The residue that stood out on this surface was a glutamate. It sat on a helix of the target, and two positively charged residues of the starting binder reached it at once. The target was a DUF1896 domain-containing protein from Bacteroidales, and the binder was a 91-residue minibinder. Everything here, structures and binding outcomes alike, was computed, not measured.

The target's sequence: MNNKKKNEGQTDFSYYGLYLLDYLRKNKFEQASDNAFIRERANRAAETYERARLEGTTSAGAQELAMNTLLEGLHYSKYAILREVVENEFADEVPETEREYFTQKLLPLVKNVFSIYDLSDDNFALSSDYDLLYTELTGAVVLYIEEYGV

The starting binder's sequence: NERRSSFLRAIVEQLARALGIKNERKRDRYAKGLAKHYERIVADDMDDDDDDEDDVEFYERVRELLERFLEAIDDGDDEEMEDIIEELEEL

Here is the predicted structure of the unmutated complex.
Amino acid sequence: MNNKKKNEGQTDFSYYGLYLLDYLRKNKFEQASDNAFIRERANRAAETYERARLEGTTSAGAQELAMNTLLEGLHYSKYAILREVVENEFADEVPETEREYFTQKLLPLVKNVFSIYDLSDDNFALSSDYDLLYTELTGAVVLYIEEYGV
Amino acid sequence: NERRSSFLRAIVEQLARALGIKNERKRDRYAKGLAKHYERIVADDMDDDDDDEDDVEFYERVRELLERFLEAIDDGDDEEMEDIIEELEEL
């Protein structure tokens, strides 16, 4: 009988898989709990590396191409952007040790601000949309603090 | 000077964008975000040991105009918002 569900460790990932898992956790991506996604993407990154090397690309160049494959569509997380707003604009209001908690508390409250933007677009930061989102998030935090305090 | 002109251009462009926002909740968030961001930039520049009297007067005027702009948004006074943008352009 296959004991996969009862006894299987879910952390037997390749190098790229472990890197991606850590990245997804740190940036609060929902895919951090999707092992099939992590394995599939890690395999694609490894294939990118091998192909680049066979074509004569340096080890460093092949690694850069593999990382682009690994992180495709994952360059902009809602948590990371909101955390950046809190750290840059509210350092005087929110102590450093409380910023992770404060950011996570606010994240569900600002879903409507994020909802019109495609953060899976790896070019998102090249347009004025990033600045518009950042500014609007800053204002949402101001309004939250005015009403509820930190 | 050229730093002041670049700074004012950025503020004027973003305040003008705020005027184009029809949704009141979105406009309020955007305006509050602009005010918070630029007030911190102004405060940082005023605390610089190299600041002279002319720079302090400039940044105090910008701060004053930003406060008036926030009041104009709260009041829904588009004419006052436009007047403030013109005042900023003339600094």

That glutamate was the target's Glu136, and the binder's Lys26 and Arg29 both formed salt bridges with it. Both came from the binder's second helix, which carried most of the interface. Further along it, Tyr30 packed on the target's Leu132 and Thr135, while Lys32 paired with Glu146. Lys36 paired with Glu93, His37 hydrogen-bonded to Glu89, and Arg40 paired with Asp92. So a largely basic helix lay against an acidic surface with greasy patches. Each mutant below was compared with the baseline, the best design so far.

## Mutant 1: Lys36→Ala/His37→Arg

Predicted binding affinity following Lys36→Ala/His37→Arg turned out much lower, so the baseline stayed. In the baseline, the binder's Lys36 packed on the target's Phe90, Thr138 and Val142 and formed a salt bridge with Glu93, while His37 packed on and hydrogen-bonded to Glu89. The model could not place the mutant confidently, so its new contacts are unknown. Alanine was probably too small to replace lysine's packing, and it had no charge to offer Glu93. The share owed to His37→Arg could not be separated.

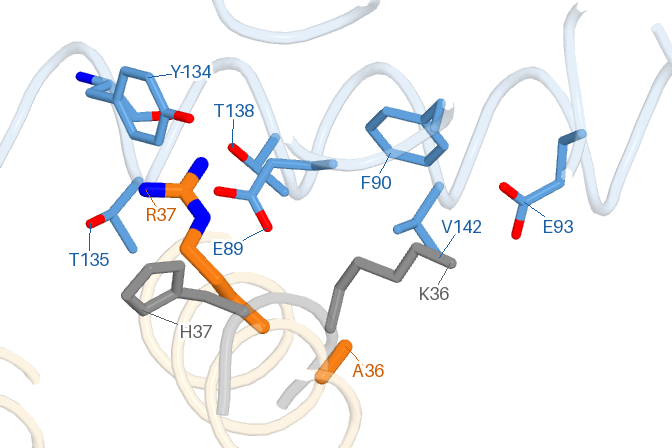
Close-up of Lys36→Ala/His37→Arg laid onto the baseline's pose, with old side chains gray, new ones orange, and target residues including Glu89, Phe90, Glu93 and Val142 blue. The close-ups each come from a single predicted structure, whose polar contacts are dashed; only those that persist from model to model count as bonds in the text.

## Mutant 2: Arg29→Thr/His37→Arg

The predicted binding call for Arg29→Thr/His37→Arg against the target was a clear loss, and the baseline held. Arg29 had packed on the target's Val113, Glu136 and Ala140, with a salt bridge to Glu136. Threonine is short and uncharged, so it likely gave up that pairing and much of the packing. His37→Arg was present again, and again its own effect stayed hidden, because no reliable placement emerged.

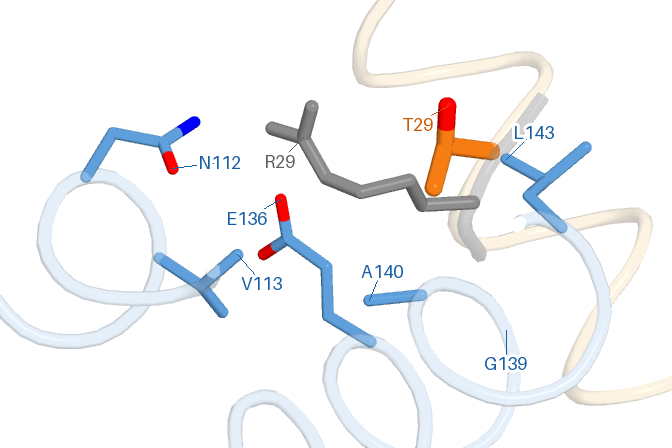
Close-up of Arg29→Thr laid onto the baseline's pose, with the target's Val113, Glu136 and Ala140 among the residues drawn.

## Mutant 3: Lys26→Arg/Lys32→Arg

Quick pass on Lys26→Arg/Lys32→Arg: it seemed to help binding, by the model's prediction, and both mutations were carried into a new baseline. Arg26 kept the salt bridge to the target's Glu136 and added packing on Ile116 and a hydrogen bond to Tyr117. Arg32 kept its salt bridge to Glu146 and its packing on Leu143, but lost Val142. Arginine holds the same charge as lysine on a larger head, which may explain the extra contacts at position 26. The two mutations came together, so neither could claim the gain.

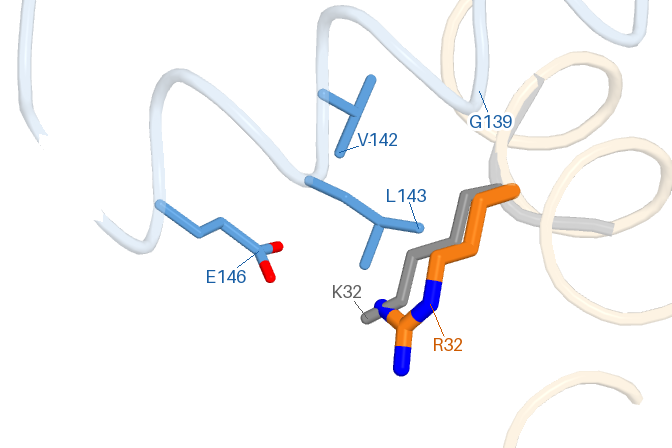
Close-up of Lys32→Arg, with the target's Gly139, Val142, Leu143 and Glu146 drawn.

## Mutant 4: Arg26→Asn/Tyr30→Val

Introducing Arg26→Asn/Tyr30→Val was predicted to lower binding to the target sharply, and the baseline was kept. Arg26 had its new contacts with the target's Ile116, Glu136 and Tyr117; Tyr30 packed on Leu132 and Thr135. Asparagine is polar but uncharged, so the salt bridge to Glu136 was probably lost, and valine offered less surface than tyrosine. With no trustworthy pose, the damage could not be divided between them.

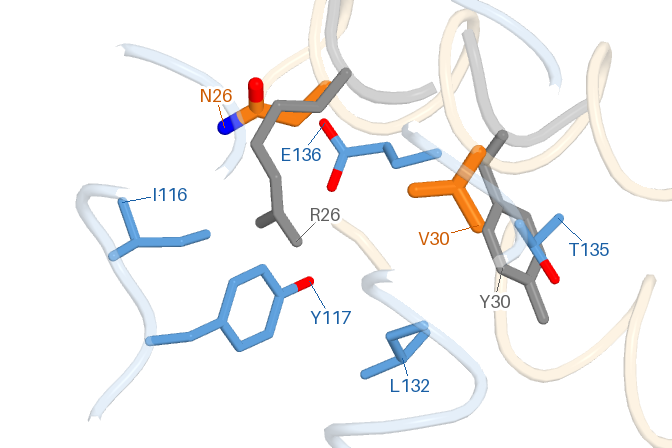
Close-up of Arg26→Asn/Tyr30→Val laid onto the baseline's pose, with the target's Ile116, Tyr117, Leu132, Thr135 and Glu136 drawn.

## Mutant 5: Arg17→Pro/Arg26→Leu

Predicted binding affinity following Arg17→Pro/Arg26→Leu turned out far lower, and the baseline stood. This time the model did give contacts, in a shifted pose. Arg17, on the binder's first helix, had packed on the target's Leu132; Pro17 hardly met it. Leu26 still packed on Glu136, but the salt bridge and the contacts with Ile116 and Tyr117 were gone. An uncharged leucine was likely a poor match for a glutamate. Proline also tends to disrupt helices, so either mutation may have contributed.

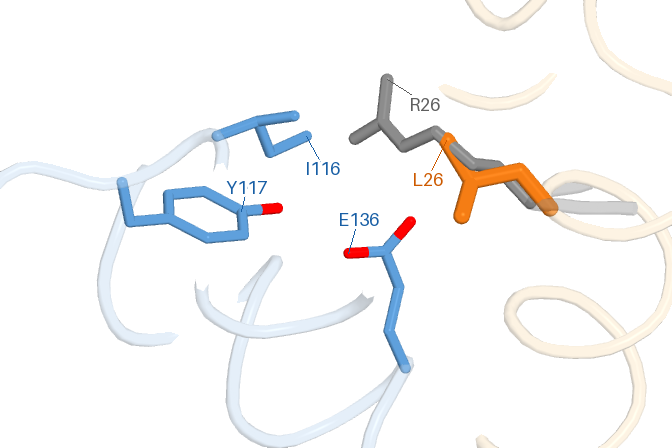
Close-up of Arg26→Leu, with the target's Ile116, Tyr117 and Glu136 drawn.

## Mutant 6: Arg17→Gln/Arg26→Phe

The predicted binding call for Arg17→Gln/Arg26→Phe against the target was a heavy loss; the baseline remained. Phenylalanine has bulk, but it could not supply the charge that Arg26 had set against the target's Glu136. That is the likeliest reason, though Arg17 had also lost its charge and its packing on Leu132 was in doubt. The mutant's own contacts could not be read with confidence.

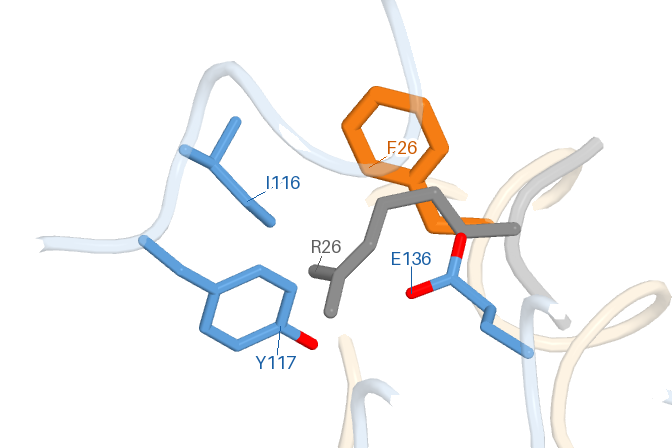
Close-up of Arg26→Phe laid onto the baseline's pose, with the target's Ile116, Tyr117 and Glu136 drawn.

## Mutant 7: Arg32→Tyr/Arg40→Tyr

Quick pass on Arg32→Tyr/Arg40→Tyr: it seemed to hurt binding badly, by prediction, and the baseline was unchanged. Arg32 had paired with the target's Glu146 and packed on Leu143; Arg40 had paired with Asp92 and packed on Glu89. Two tyrosines removed two positive charges from an interface facing acidic residues, which probably cost more than their rings could repay. The model settled on no dependable arrangement.

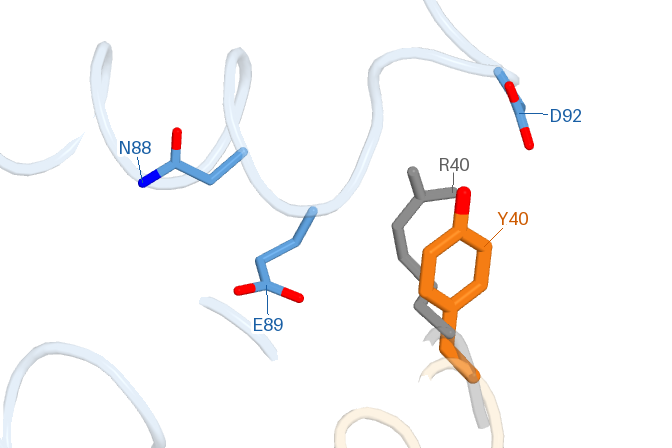
Close-up of Arg40→Tyr laid onto the baseline's pose, with the target's Asn88, Glu89 and Asp92 drawn.

## Mutant 8: Gly33→Leu/Arg40→Met

Introducing Gly33→Leu/Arg40→Met was predicted to lower binding to the target by a large margin, so the baseline stayed put. Gly33 only grazed the target's Thr135, Thr138 and Gly139. A leucine there may have been too bulky for a place where the helices ran close. Methionine, meanwhile, could not keep Arg40's salt bridge to Asp92. Either could have been responsible, and the uncertain pose did not settle it.

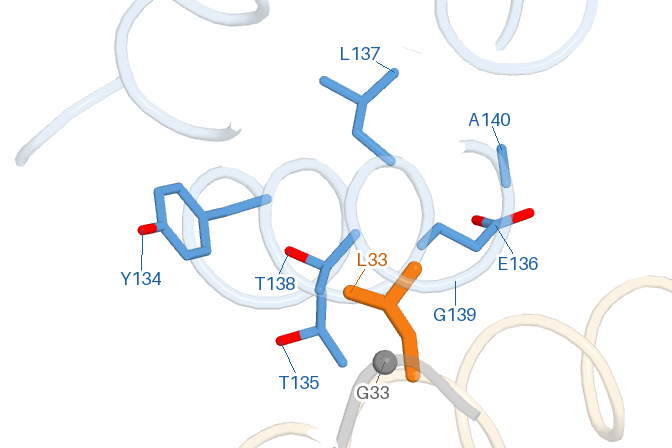
Close-up of Gly33→Leu laid onto the baseline's pose, with the target's Thr135, Thr138 and Gly139 among the residues drawn.

## Mutant 9: Arg29→Tyr/Gly33→Ser

Predicted binding affinity following Arg29→Tyr/Gly33→Ser turned out much lower, and the baseline carried on. Tyrosine is large, unlike the threonine tried earlier at position 29, but it too lacked the charge that had paired with the target's Glu136. Lost charge is therefore the reason that suits both. Serine adds little bulk to glycine, yet its part could not be ruled out, as the model found no firm placement.

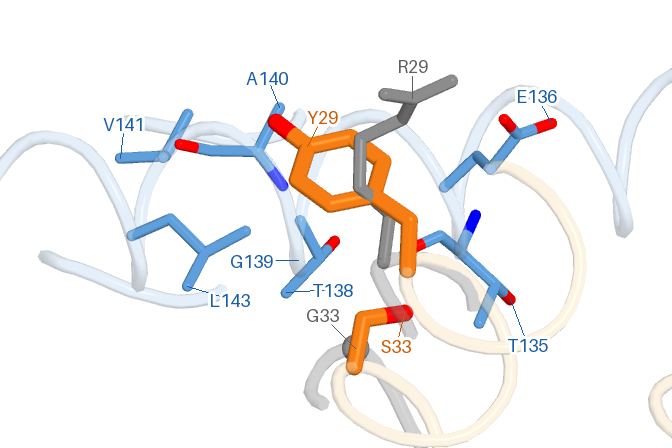
Close-up of Arg29→Tyr/Gly33→Ser laid onto the baseline's pose, with the target's Thr135, Glu136, Gly139 and Ala140 among the residues drawn.

## Mutant 10: Arg26→Val/Tyr30→Leu

The predicted binding call for Arg26→Val/Tyr30→Leu against the target was a severe loss, leaving the baseline in place. Valine was the fourth uncharged residue at position 26, after asparagine, leucine and phenylalanine, and again the salt bridge to the target's Glu136 had no replacement. Leucine at 30 kept some greasy character but not tyrosine's aromatic ring. Once more, the pose was too uncertain to share out the blame.

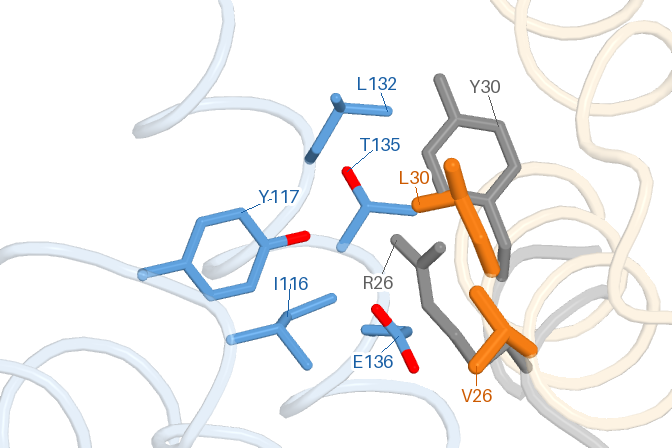
Close-up of Arg26→Val/Tyr30→Leu laid onto the baseline's pose, with the target's Ile116, Tyr117, Leu132, Thr135 and Glu136 drawn.

## Mutant 11: Leu34→Arg/Lys36→Phe

Quick pass on Leu34→Arg/Lys36→Phe: it seemed to hurt binding strongly, as predicted by the model, and the baseline survived. Leu34 had packed on the target's Thr135, and Lys36 had joined packing to a salt bridge with Glu93. Phenylalanine could supply bulk near Phe90 and Val142 but nothing polar. Arginine at 34 brought extra size and charge to a modest contact. Either change may have done the harm.

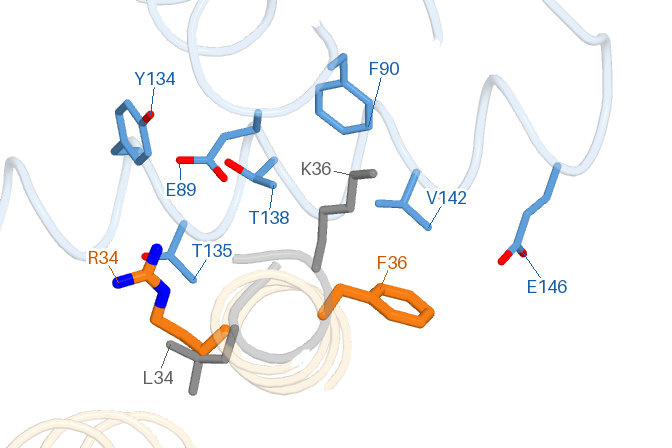
Close-up of Leu34→Arg/Lys36→Phe laid onto the baseline's pose, with the target's Glu89, Phe90, Thr135, Thr138 and Val142 among the residues drawn.

## Mutant 12: Arg17→Met/Lys36→Ser

Introducing Arg17→Met/Lys36→Ser was predicted to lower binding to the target greatly, and the baseline was retained. Serine is polar but short, so it probably could not cover the target's Phe90, Thr138 and Val142 as Lys36 had. Methionine at 17 might still have packed on Leu132, but no confident model showed whether it did.

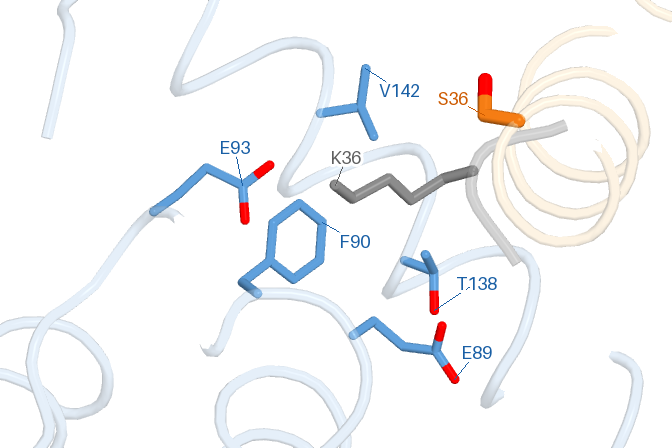
Close-up of Lys36→Ser laid onto the baseline's pose, with the target's Glu89, Phe90, Glu93, Thr138 and Val142 drawn.

## Mutant 13: Tyr30→Asp/Arg32→Glu

Predicted binding affinity following Tyr30→Asp/Arg32→Glu turned out essentially unchanged, so the mutations were not adopted. The binder took a different pose: Asp30 packed on the target's Val142 and Glu32 on Thr135, in place of Tyr30's contacts with Leu132 and Thr135 and Arg32's with Leu143 and Glu146. Two acidic residues on an acidic surface looked unpromising, and these contacts do not explain the near tie. The new pose may have compensated elsewhere.

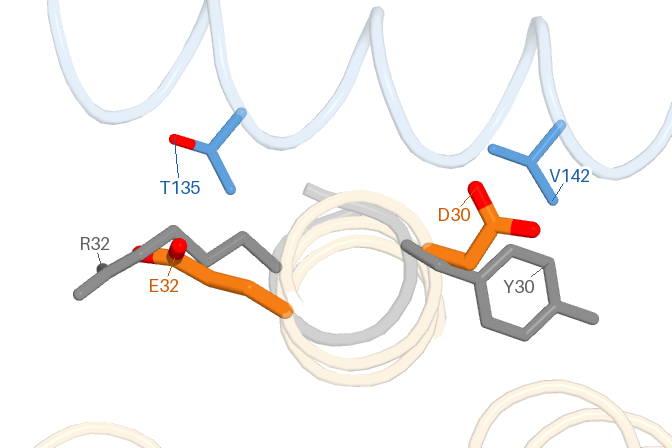
Close-up of Tyr30→Asp/Arg32→Glu, the old binder laid onto the new pose, with the target's Thr135 and Val142 drawn.

## Mutant 14: Gly33→Asn/Lys36→Ser

The predicted binding call for Gly33→Asn/Lys36→Ser against the target was a marked loss, and the baseline stayed. Serine at 36 had already appeared in a failing pair, and its short side chain again offered little to the target's Phe90 and Val142. Asparagine put a larger side chain where glycine had only brushed the target helix, so crowding was possible too. The placement was not reliable enough to tell.

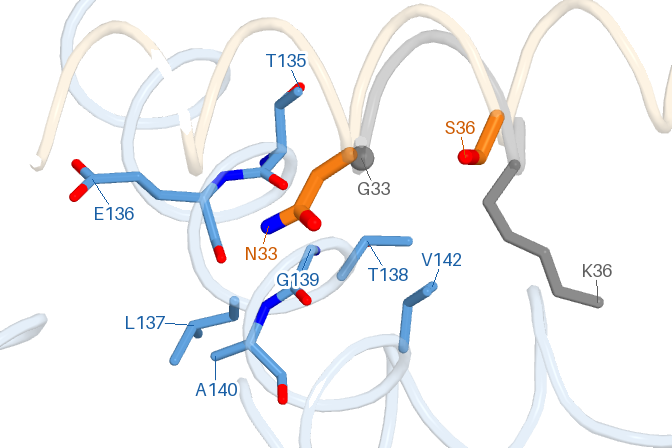
Close-up of Gly33→Asn/Lys36→Ser laid onto the baseline's pose, with the target's Thr135, Thr138, Gly139 and Val142 among the residues drawn.

## Mutant 15: Leu34→Val/Lys36→His

Quick pass on Leu34→Val/Lys36→His: it seemed to help binding, again by prediction, and both mutations entered the baseline. His36 gave up the salt bridge to the target's Glu93, but its side chain hydrogen-bonded to the backbone of Glu89. It also packed on Glu89 while keeping Phe90, Thr138 and Val142. Histidine is both aromatic and polar, which may suit this mixed spot. Val34 touched Thr135 only lightly, so the contacts pointed to position 36, though the pair was never split.

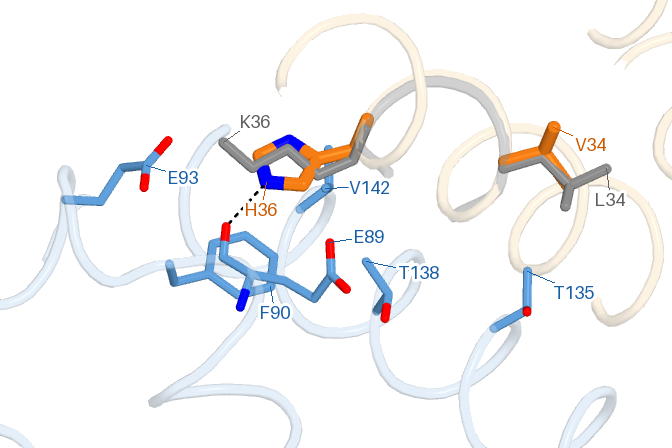
Close-up of Leu34→Val/Lys36→His, with the target's Glu89, Phe90, Glu93, Thr135, Thr138 and Val142 drawn.

## Where the baseline ended

The last baseline was the best design overall, predicted to bind far better than the start. It carried Lys26→Arg, Lys32→Arg, Leu34→Val and Lys36→His.

The final binder's sequence: NERRSSFLRAIVEQLARALGIKNERRRDRYARGVAHHYERIVADDMDDDDDDEDDVEFYERVRELLERFLEAIDDGDDEEMEDIIEELEEL

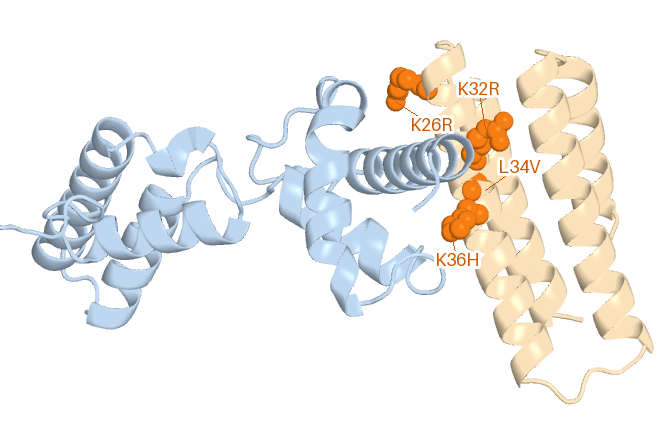
The whole final complex, target pale blue and binder pale orange, with the side chains that differ from the start shown as orange spheres.

## What this target wants from a binder

The predictions favored a basic helix laid against the target's acidic surface. At binder positions 26 and 29 they favored arginine, facing the target's Glu136; every uncharged replacement tried there sat in a losing mutant. Arginine at 40, facing Asp92, fitted the same pattern.

Position 36 called for a side chain that could pack on Phe90 and Val142 and also make a polar contact. Histidine did both in the final model, whereas alanine, serine and phenylalanine all appeared in losing pairs. Gly33 was best left alone, since leucine, serine and asparagine all coincided with losses, though always beside another mutation. The same caution covers His37, where arginine was tried twice, and Arg17, where proline, glutamine and methionine all failed in company. At position 34, valine was tolerated in a winning pair, while arginine sat in a losing one.

Positions 30 and 32 deserve the most doubt. Tyrosine and arginine served well in the final pose, yet the acidic pair nearly matched them in another. The things to avoid, on these predictions, are stripping positive charge from 26, 29 or 40, and giving 36 a side chain that only packs or is too short to reach.